# Fitting a nanobody to a helix and a strand edge

A site built from helices and an exposed β-strand poses a mixed chemical problem: nonpolar side chains need covering, while charged groups and backbone amides need partners to replace the water they lose. Here the site belongs to an ABM domain-containing protein from Pseudomonas, and the binder is a 125-residue nanobody. All structures and binding effects below are computed estimates that no experiment has checked.

Target sequence: MAITSINTLEISFSERPDHHIETVLLNHIEQLKQSPGCLSYSLSQRMTGPTCWIVTGYWANENQMFDHFCQGAMTTFIDRLIEAEANLSFARFSANVEGPV

Starting nanobody: QVQLVESGGGSVQAGGSLRLSCAASGSVSSILSMGWFRQAPGKEREGVAALFVAFGRTYYANSVKGRFTVSLDNAKNTVYLQMNSLKPEDTALYYCAADEILRYNGSLSYSYAYWGQGTQVTVSA

The predicted pose of the binder on its target:
């Protein structure tokens, strides 16, 4: 199936996080991967500069992407990040609406 | 692209209640986050509540938890701030804000793209 929609969550901390933070993020991602219609979910880390992670979901169906934002796996993840005082930046992308120029 | 209009401000005695409204128009389907902010004279603007529209979650400043509640009426594209048990220190100009990007910096960030003009709330002893 072709990717038509993508969601991103950029995560950083003002103070150094627990050294197990990457494992915690990967555990949440494993739950998110189980969402109906999910093609993939990945974790990336900024190569240079202040430490920052990007969690990315890939979807063939835009409505399935939208549906998972309010489901328990995602809302639990967001709640945990807020409790850990993370800085968050969230965005959605659709390849189907992007045109040349 | 998004216009926000606050209403519902006024004067009330301590212990009273008010409900503020924030009517959104324009490209409202693109909004991922909204927030309520307030600024008292001579003070820095502070976050009161954050609404993560994308996730259907709301977070509150400690100073208002248990007293203030945010709700959303999707049919009217209106966000409400129900303020109960008001105190004189709640006196401020209250602002609604929105963004097409959801950002949060751990302190109910004020870095939003769209802002209303504000509505005054005055709480007398």
């Amino acid at each position: 199936m072709a990717i038509t929609s993508i969601n991103t969550l950029e995560i950083s901390f003002s103070e150094r996080p627990d050294h197990h933070i990457e494992t915690v993020l990967l555990n949440h991602i494993e739950q998110l991967k189980q969402s109906p219609g999910c093609l993939s979910y990945s974790l990336s880390q900024r190569m240079t500069g202040p430490t920052c992670w990007i969690v990315t979901g890939y979807w063939a169906n835009e409505n399935q992407m939208f549906d998972h934002f309010c489901q328990g796996a995602m809302t639990t993840f967001i709640d945990r990040l807020i409790e850990a005082e993370a800085n968050l930046s969230f965005a959605r992308f659709s390849a189907n609406v992007e045109g040349p120029v | 692209q998004v216009q926000l209009v606050e209403s519902g401000g006024g004067s009330v005695q301590a212990g009273g209640s008010l409900r503020l409204s924030c009517a959104a128009s324009g490209s409202v389907s693109s909004i991922l986050s909204m927030g309520w902010f307030r600024q008292a004279p001579g003070k820095e603007r502070e976050g009161v509540a954050a609404l993560f529209v994308a996730f259907g979650r709301t977070y509150y400043a400690n100073s208002v938890k248990g007293r203030f509640t945010v709700s959303l009426d999707n049919a009217k594209n209106t966000v409400y701030l129900q303020m109960n048990s008001l105190k004189p220190e709640d006196t401020a100009l209250y602002y609604c804000a929105a963004d097409e990007i959801l950002r949060y910096n751990g302190s109910l960030s004020y870095s939003y793209a769209y802002w209303g003009q504000g509505t005054q709330v005055t709480v007398s002893a």

Numbering runs sequentially along each chain, not by an antibody scheme. Mutations are always in the nanobody, and each variant is made from and compared with the baseline, the best design so far.

## Variant 1

Q: What does F55L, in CDR2, do?

A: Predicted binding is greatly reduced. F55 nestles among target F69, M74, I78 and F90, whereas the leucine variant cannot be placed reliably on the target. Leucine is also nonpolar, but probably fills this patch less well than a flat ring.

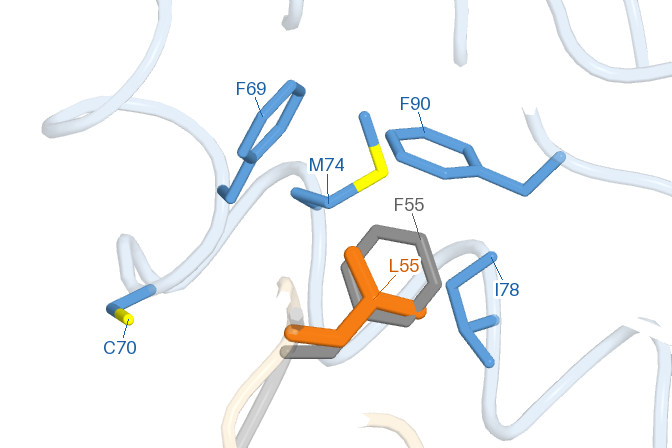
F55L beside target F69, M74, I78 and F90, with the old side chain gray, the new one orange and target residues blue. Throughout, dashed lines are the polar contacts of just the one model drawn; only those that persist from model to model count as bonds in the text.

## Variant 2

Q: How does Y104S, in CDR3, fare?

A: It underperforms badly in silico. Y104 rests against target I82 and forms a backbone hydrogen bond with target L88. Serine yields no dependable model of the complex, suggesting that the ring helps hold this backbone in place.

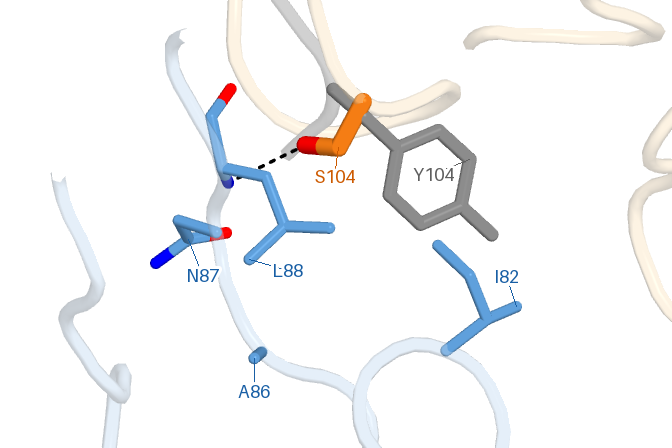
Y104S near target I82 and L88.

## Variant 3

Q: What happens when CDR2 takes both F55G and Y59I?

A: Predicted affinity is lower. G55 gives up the ring's nonpolar contacts, though its backbone hydrogen bonds to target F69 and T75. I59 loses tyrosine's hydrogen bond to target D79 and its contact with target I82. Nanobody L32 gains target A91, while nanobody R103 leaves target S89. The two mutations' effects cannot be separated.

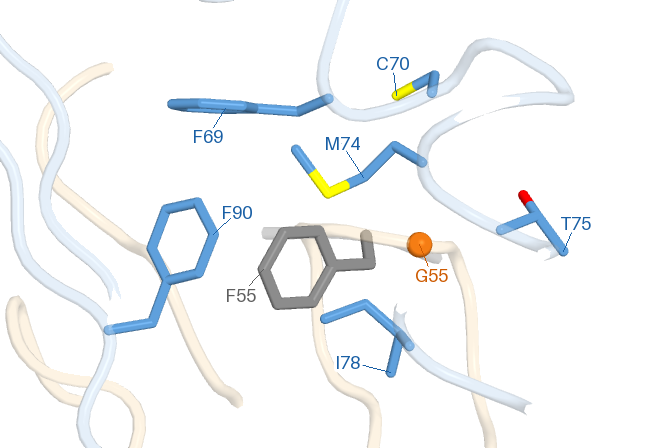
F55G near target F69, T75 and F90.

## Variant 4

Q: What is the effect of S30L, in CDR1?

A: It is predicted to impair binding. Serine and leucine both merely graze target R92, so the contacts do not explain the loss.

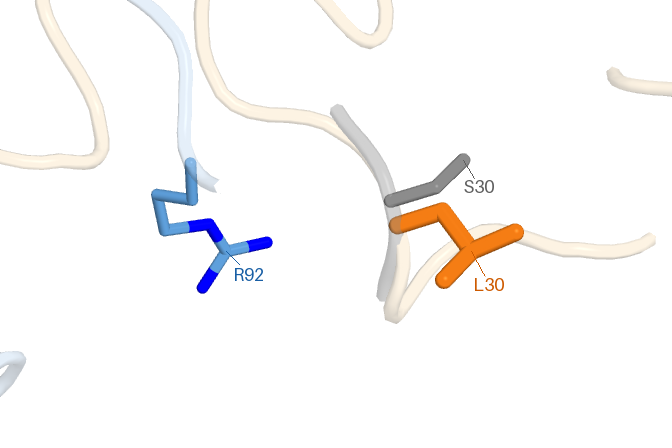
S30L near target R92.

## Variant 5

Q: How does Y59G, in CDR2, compare with the baseline?

A: Predicted affinity is much lower. Tyrosine offers a hydroxyl to target D79 and a ring to target I82, while glycine makes no lasting contact. This helix face, acidic beside nonpolar, seems to suit a side chain with both features.

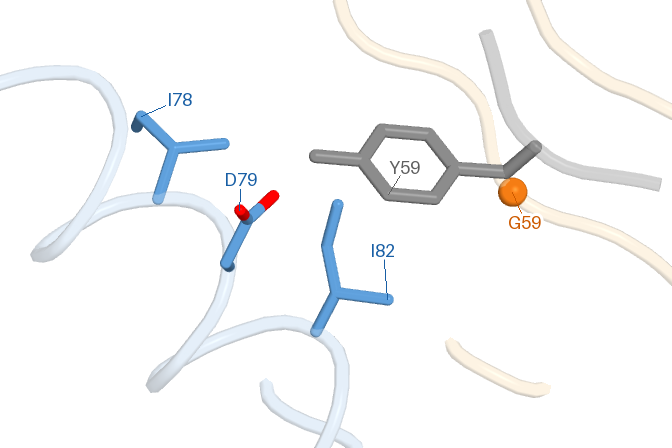
Y59G near target I78, D79 and I82.

## Variant 6

Q: What follows from A54P, in CDR2?

A: It outperforms the baseline in silico and is carried forward. Alanine touches only target F90, whereas proline also reaches target F69, although nanobody L32 loses contact with target R92. Proline's ring sits well against aromatic faces and may also steady the loop.

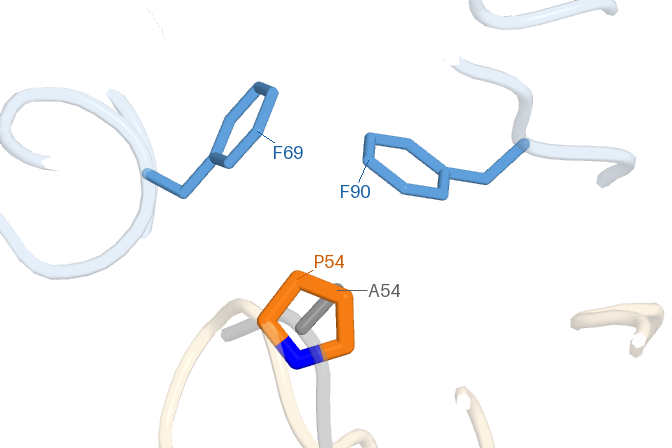
A54P beside target F69 and F90.

## Variant 7

Q: What does Y104D do in CDR3?

A: It is predicted to impair binding severely. Tyrosine's contact with target I82 and its backbone bond to target L88 give way to a complex with no reliable arrangement. A short, charged side chain is probably a poor cover for this nonpolar surface.

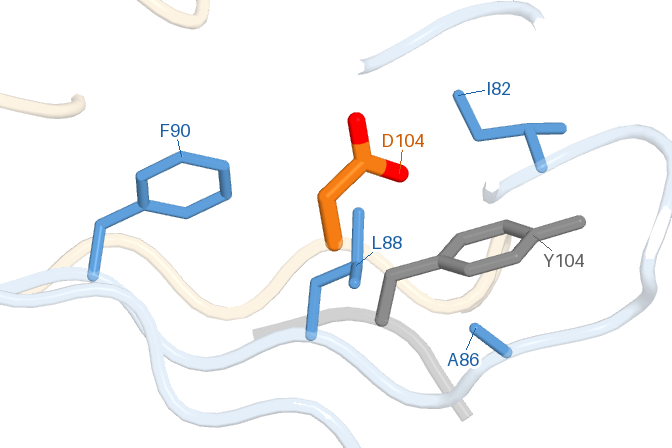
Y104D near target I82 and L88.

## Variant 8

Q: And Y104M, at the same position?

A: Predicted binding is sharply reduced. Methionine keeps the backbone bond to target L88 and lies against both that residue and target I82. However, nanobody R57 loses target T75, and nanobody Y59 loses its hydrogen bond to target D79. Tyrosine's shape may help seat the whole binder in a way that a flexible chain does not.

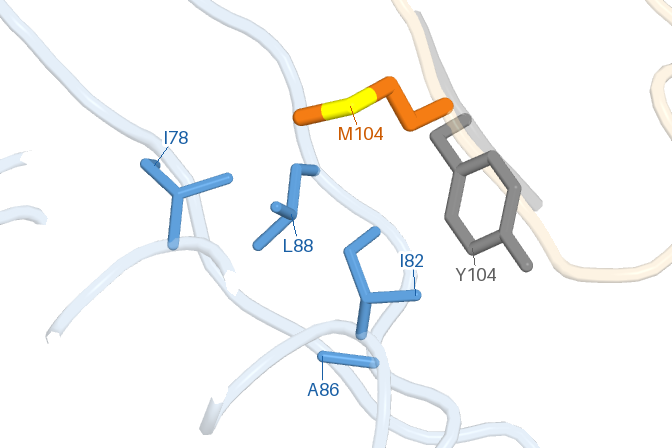
Y104M near target I78, I82 and L88.

## Variant 9

Q: How do F52L in CDR2 and G106P in CDR3 fare together?

A: Predicted binding is improved, and both mutations join the baseline. F52 contacts target I78 and I82, while L52 only brushes I78. G106 skims target A86 and N87, while P106 settles against the target loop at E85 and A86. Proline may add contact and stiffen CDR3, but neither mutation is tested alone.

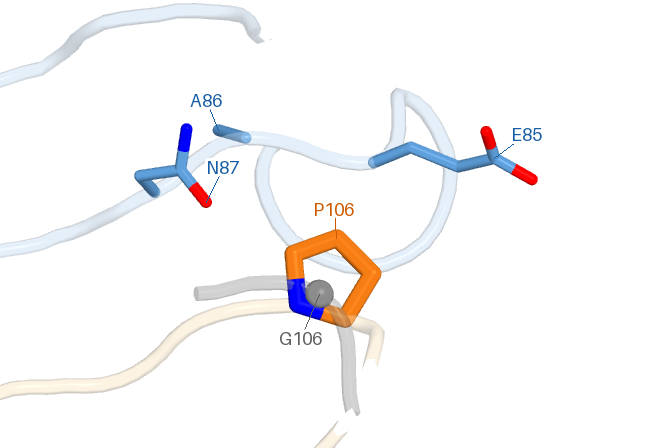
G106P beside target E85, A86 and N87.

## Variant 10

Q: What comes of Y104G, in CDR3?

A: Predicted affinity is far lower. Position 104 loses target I82 and L88, and its backbone bonds to target N87 instead. Nanobody L102 moves its contact and backbone bond from target F90 to L88. Nanobody P54 leaves target F69, and the backbone of nanobody S29 bonds to target R92. Without the ring, CDR3 appears to slide along the strand.

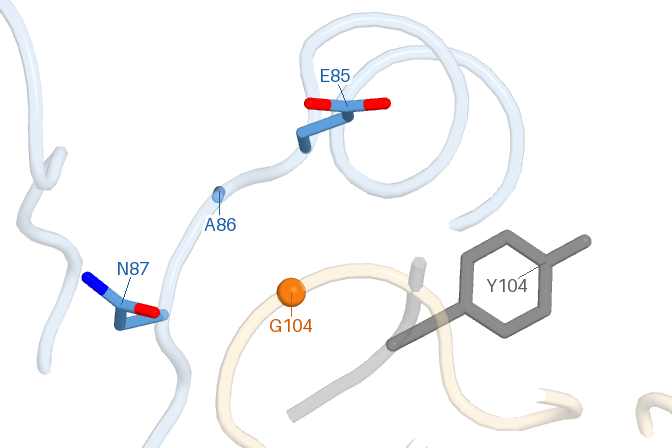
Y104G near target E85, A86 and N87, with the old binder overlaid on the new pose.

## Variant 11

Q: What does L52R, in CDR2, change?

A: It underperforms by a wide margin in silico. Leucine lightly touches target I78, and with arginine no trustworthy pose emerges. Although target D79 is nearby, a long, charged side chain probably fits poorly beside target I78 and I82.

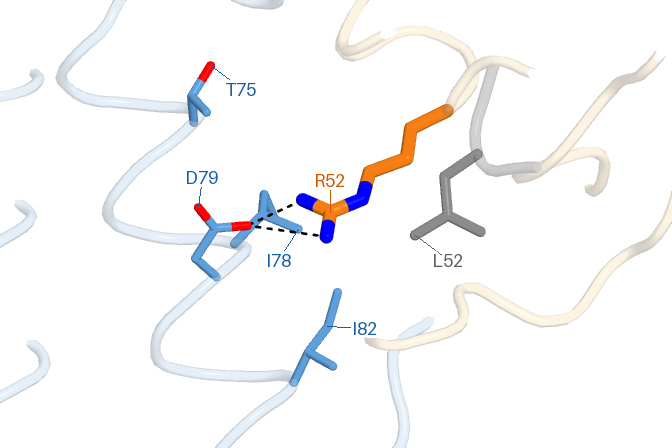
L52R near target I78, D79 and I82.

## Variant 12

Q: How does P106V, in CDR3, perform?

A: Predicted binding is strongly reduced. Valine does not maintain proline's contacts with target E85 and A86. The backbone bonds from nanobody L102 to target F90 and from nanobody Y104 to target L88 both disappear. L102 now touches target L88, and nanobody P54 loses target F69. Proline's backbone constraint may be what valine lacks.

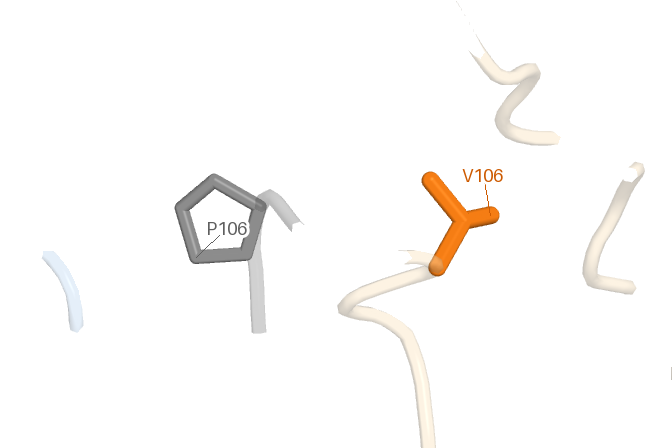
P106V, with the old binder overlaid on the new pose and no target residue near enough to show.

## Variant 13

Q: What results from L32F in CDR1 with P106H in CDR3?

A: The pair is predicted to impair binding. F32 keeps leucine's contact with target F90 and adds target R92. H106 retains target E85 but loses A86. Giving up proline may outweigh the added contact, though either mutation could be responsible.

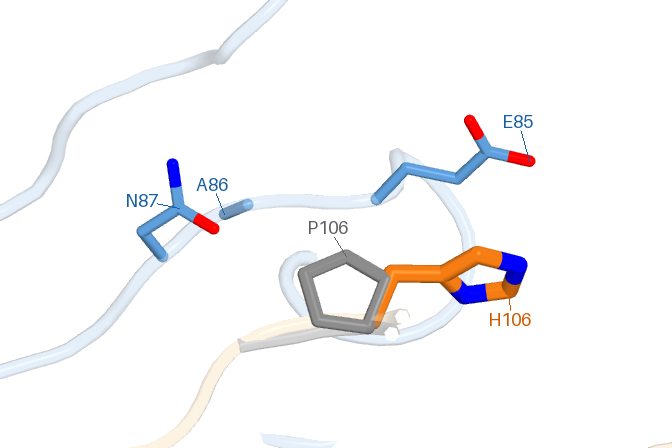
P106H near target E85, A86 and N87.

## Variant 14

Q: What about R57E in CDR2 with L102V in CDR3?

A: Predicted affinity is much lower. In the baseline, R57 hydrogen bonds to target T75 and forms a salt bridge with target D79, while L102 meets target F90 through side chain and backbone. The variant has no credible pose. Glutamate could repel D79 and branched valine could disturb the strand pairing, but their shares are unknown.

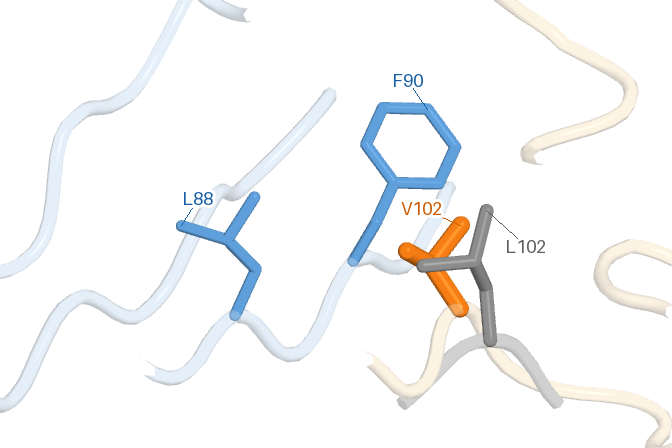
L102V near target L88 and F90.

## Variant 15

Q: How does Y59N in CDR2 combine with L102Y in CDR3?

A: The combination falls far short, underperforming the baseline in silico. N59 loses the hydrogen bond to target D79 and scarcely reaches target I82. Y102 keeps leucine's backbone bond and contact with target F90, and adds target S89. Asparagine may be too short for its site, but this pair cannot establish that.

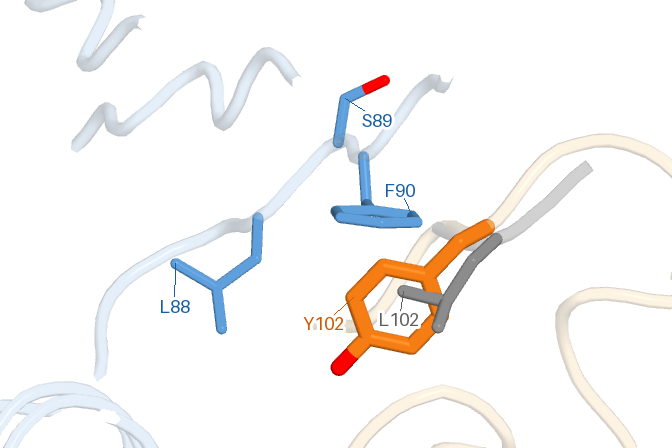
L102Y near target L88, S89 and F90.

## Variant 16

Q: What does F55Y, in CDR2, do?

A: Predicted binding is reduced. Both rings contact target F69, M74, I78 and F90, so the contacts alone give no explanation. One possibility is the cost of putting a hydroxyl into nonpolar surroundings.

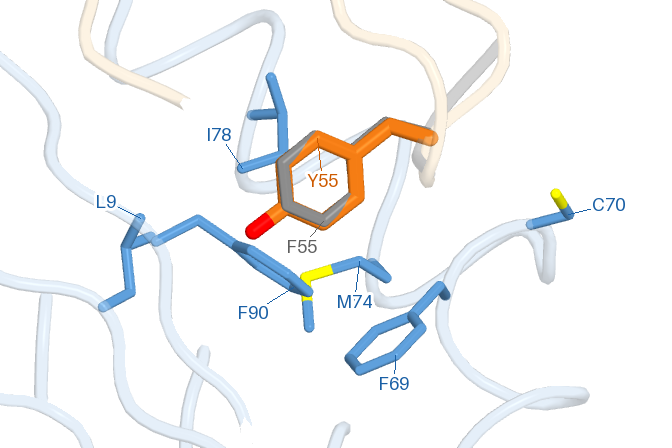
F55Y among target F69, M74, I78 and F90.

## Variant 17

Q: How does L102Y fare on its own?

A: It is predicted to impair binding greatly. Position 102 leaves target F90 for I82 and L88, taking over the backbone bond to L88 as nanobody Y104 loses that residue. Nanobody L32 and I101 gain target S89, nanobody S29 bonds to target R92, and nanobody P54 loses target F69. The larger ring seems to favor a shifted alignment here, although Variant 15 keeps the original pairing and also suffers.

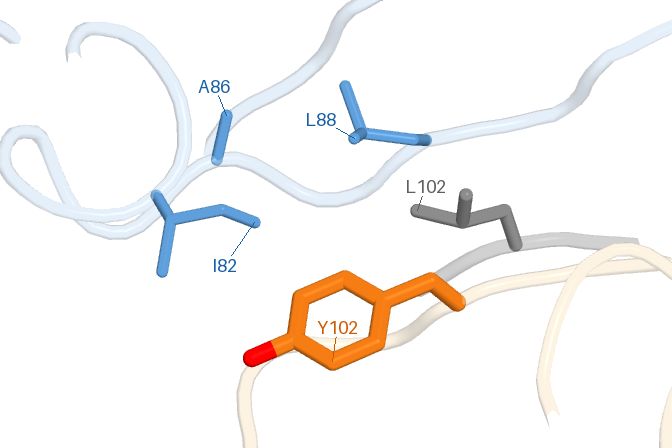
L102Y near target I82, A86 and L88, with the old binder overlaid on the new pose.

## Variant 18

Q: What is the effect of V53I, in CDR2?

A: Predicted affinity is higher, and the mutation enters the baseline. Neither residue makes sustained contact with the target, so the contacts cannot account for the gain. Isoleucine may support the loop from within the nanobody.

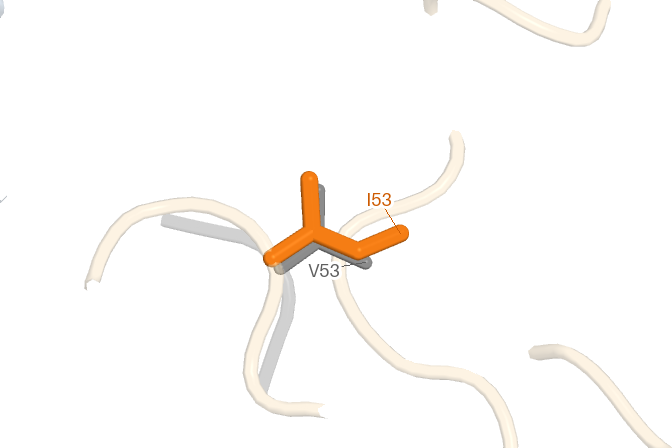
V53I, with no target residue near enough to show.

## Variant 19

Q: What happens with P106M, in CDR3?

A: It underperforms heavily in silico. Methionine loses target E85 and A86. Nanobody L102 loses its backbone bond to target F90 and touches L88, while nanobody Y104 gains a hydrogen bond to the backbone of target A86. Nanobody P54 and Y59 lose target F69 and I78, respectively. As with valine, removing proline seems to unsettle the strand pairing.

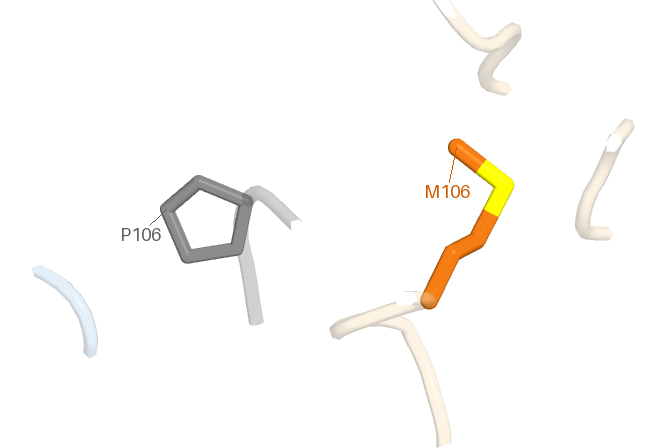
P106M, with the old binder overlaid on the new pose and no target residue near enough to show.

## The best design

Variant 18 is the best overall, carrying F52L, V53I, A54P and G106P. Its predicted binding is greatly improved over the start, and its interface is modeled with confidence.

Final sequence: QVQLVESGGGSVQAGGSLRLSCAASGSVSSILSMGWFRQAPGKEREGVAALLIPFGRTYYANSVKGRFTVSLDNAKNTVYLQMNSLKPEDTALYYCAADEILRYNPSLSYSYAYWGQGTQVTVSA

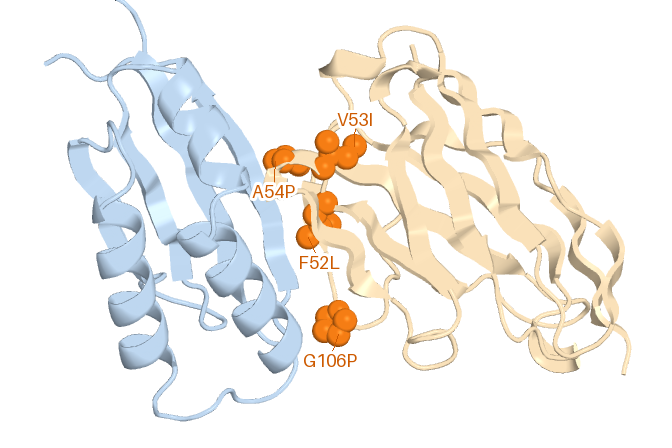
The final complex, with the target pale blue, the nanobody pale orange and side chains that differ from the start as orange spheres.

## What this target wants

At the nonpolar patch of target F69, M74, I78 and F90, the predictions favor phenylalanine at nanobody position 55, with proline at 54 beside it and L32 also covering F90. Along the target helix, they favor keeping nanobody R57 against T75 and D79, and nanobody Y59, whose hydroxyl meets D79 while its ring covers I78 and I82.

At the strand edge, the preferred models pair the backbone of nanobody L102 with target F90 and that of nanobody Y104 with target L88, leaving nanobody R103 against target S89. Leucine at 102 and tyrosine at 104 beat every replacement tried. Proline at 106 suits the target's E85 and A86 loop, and isoleucine at 53 helps without a steady contact of its own.

The predictions argue against arginine at 52, leucine at 30, and shrinking or adding a hydroxyl to the ring at 55. Acid at 57 is suspect, though tested only in a pair. Across the site, they favor preserving the backbone pairing, since new contacts gained at its expense do not make up for the loss.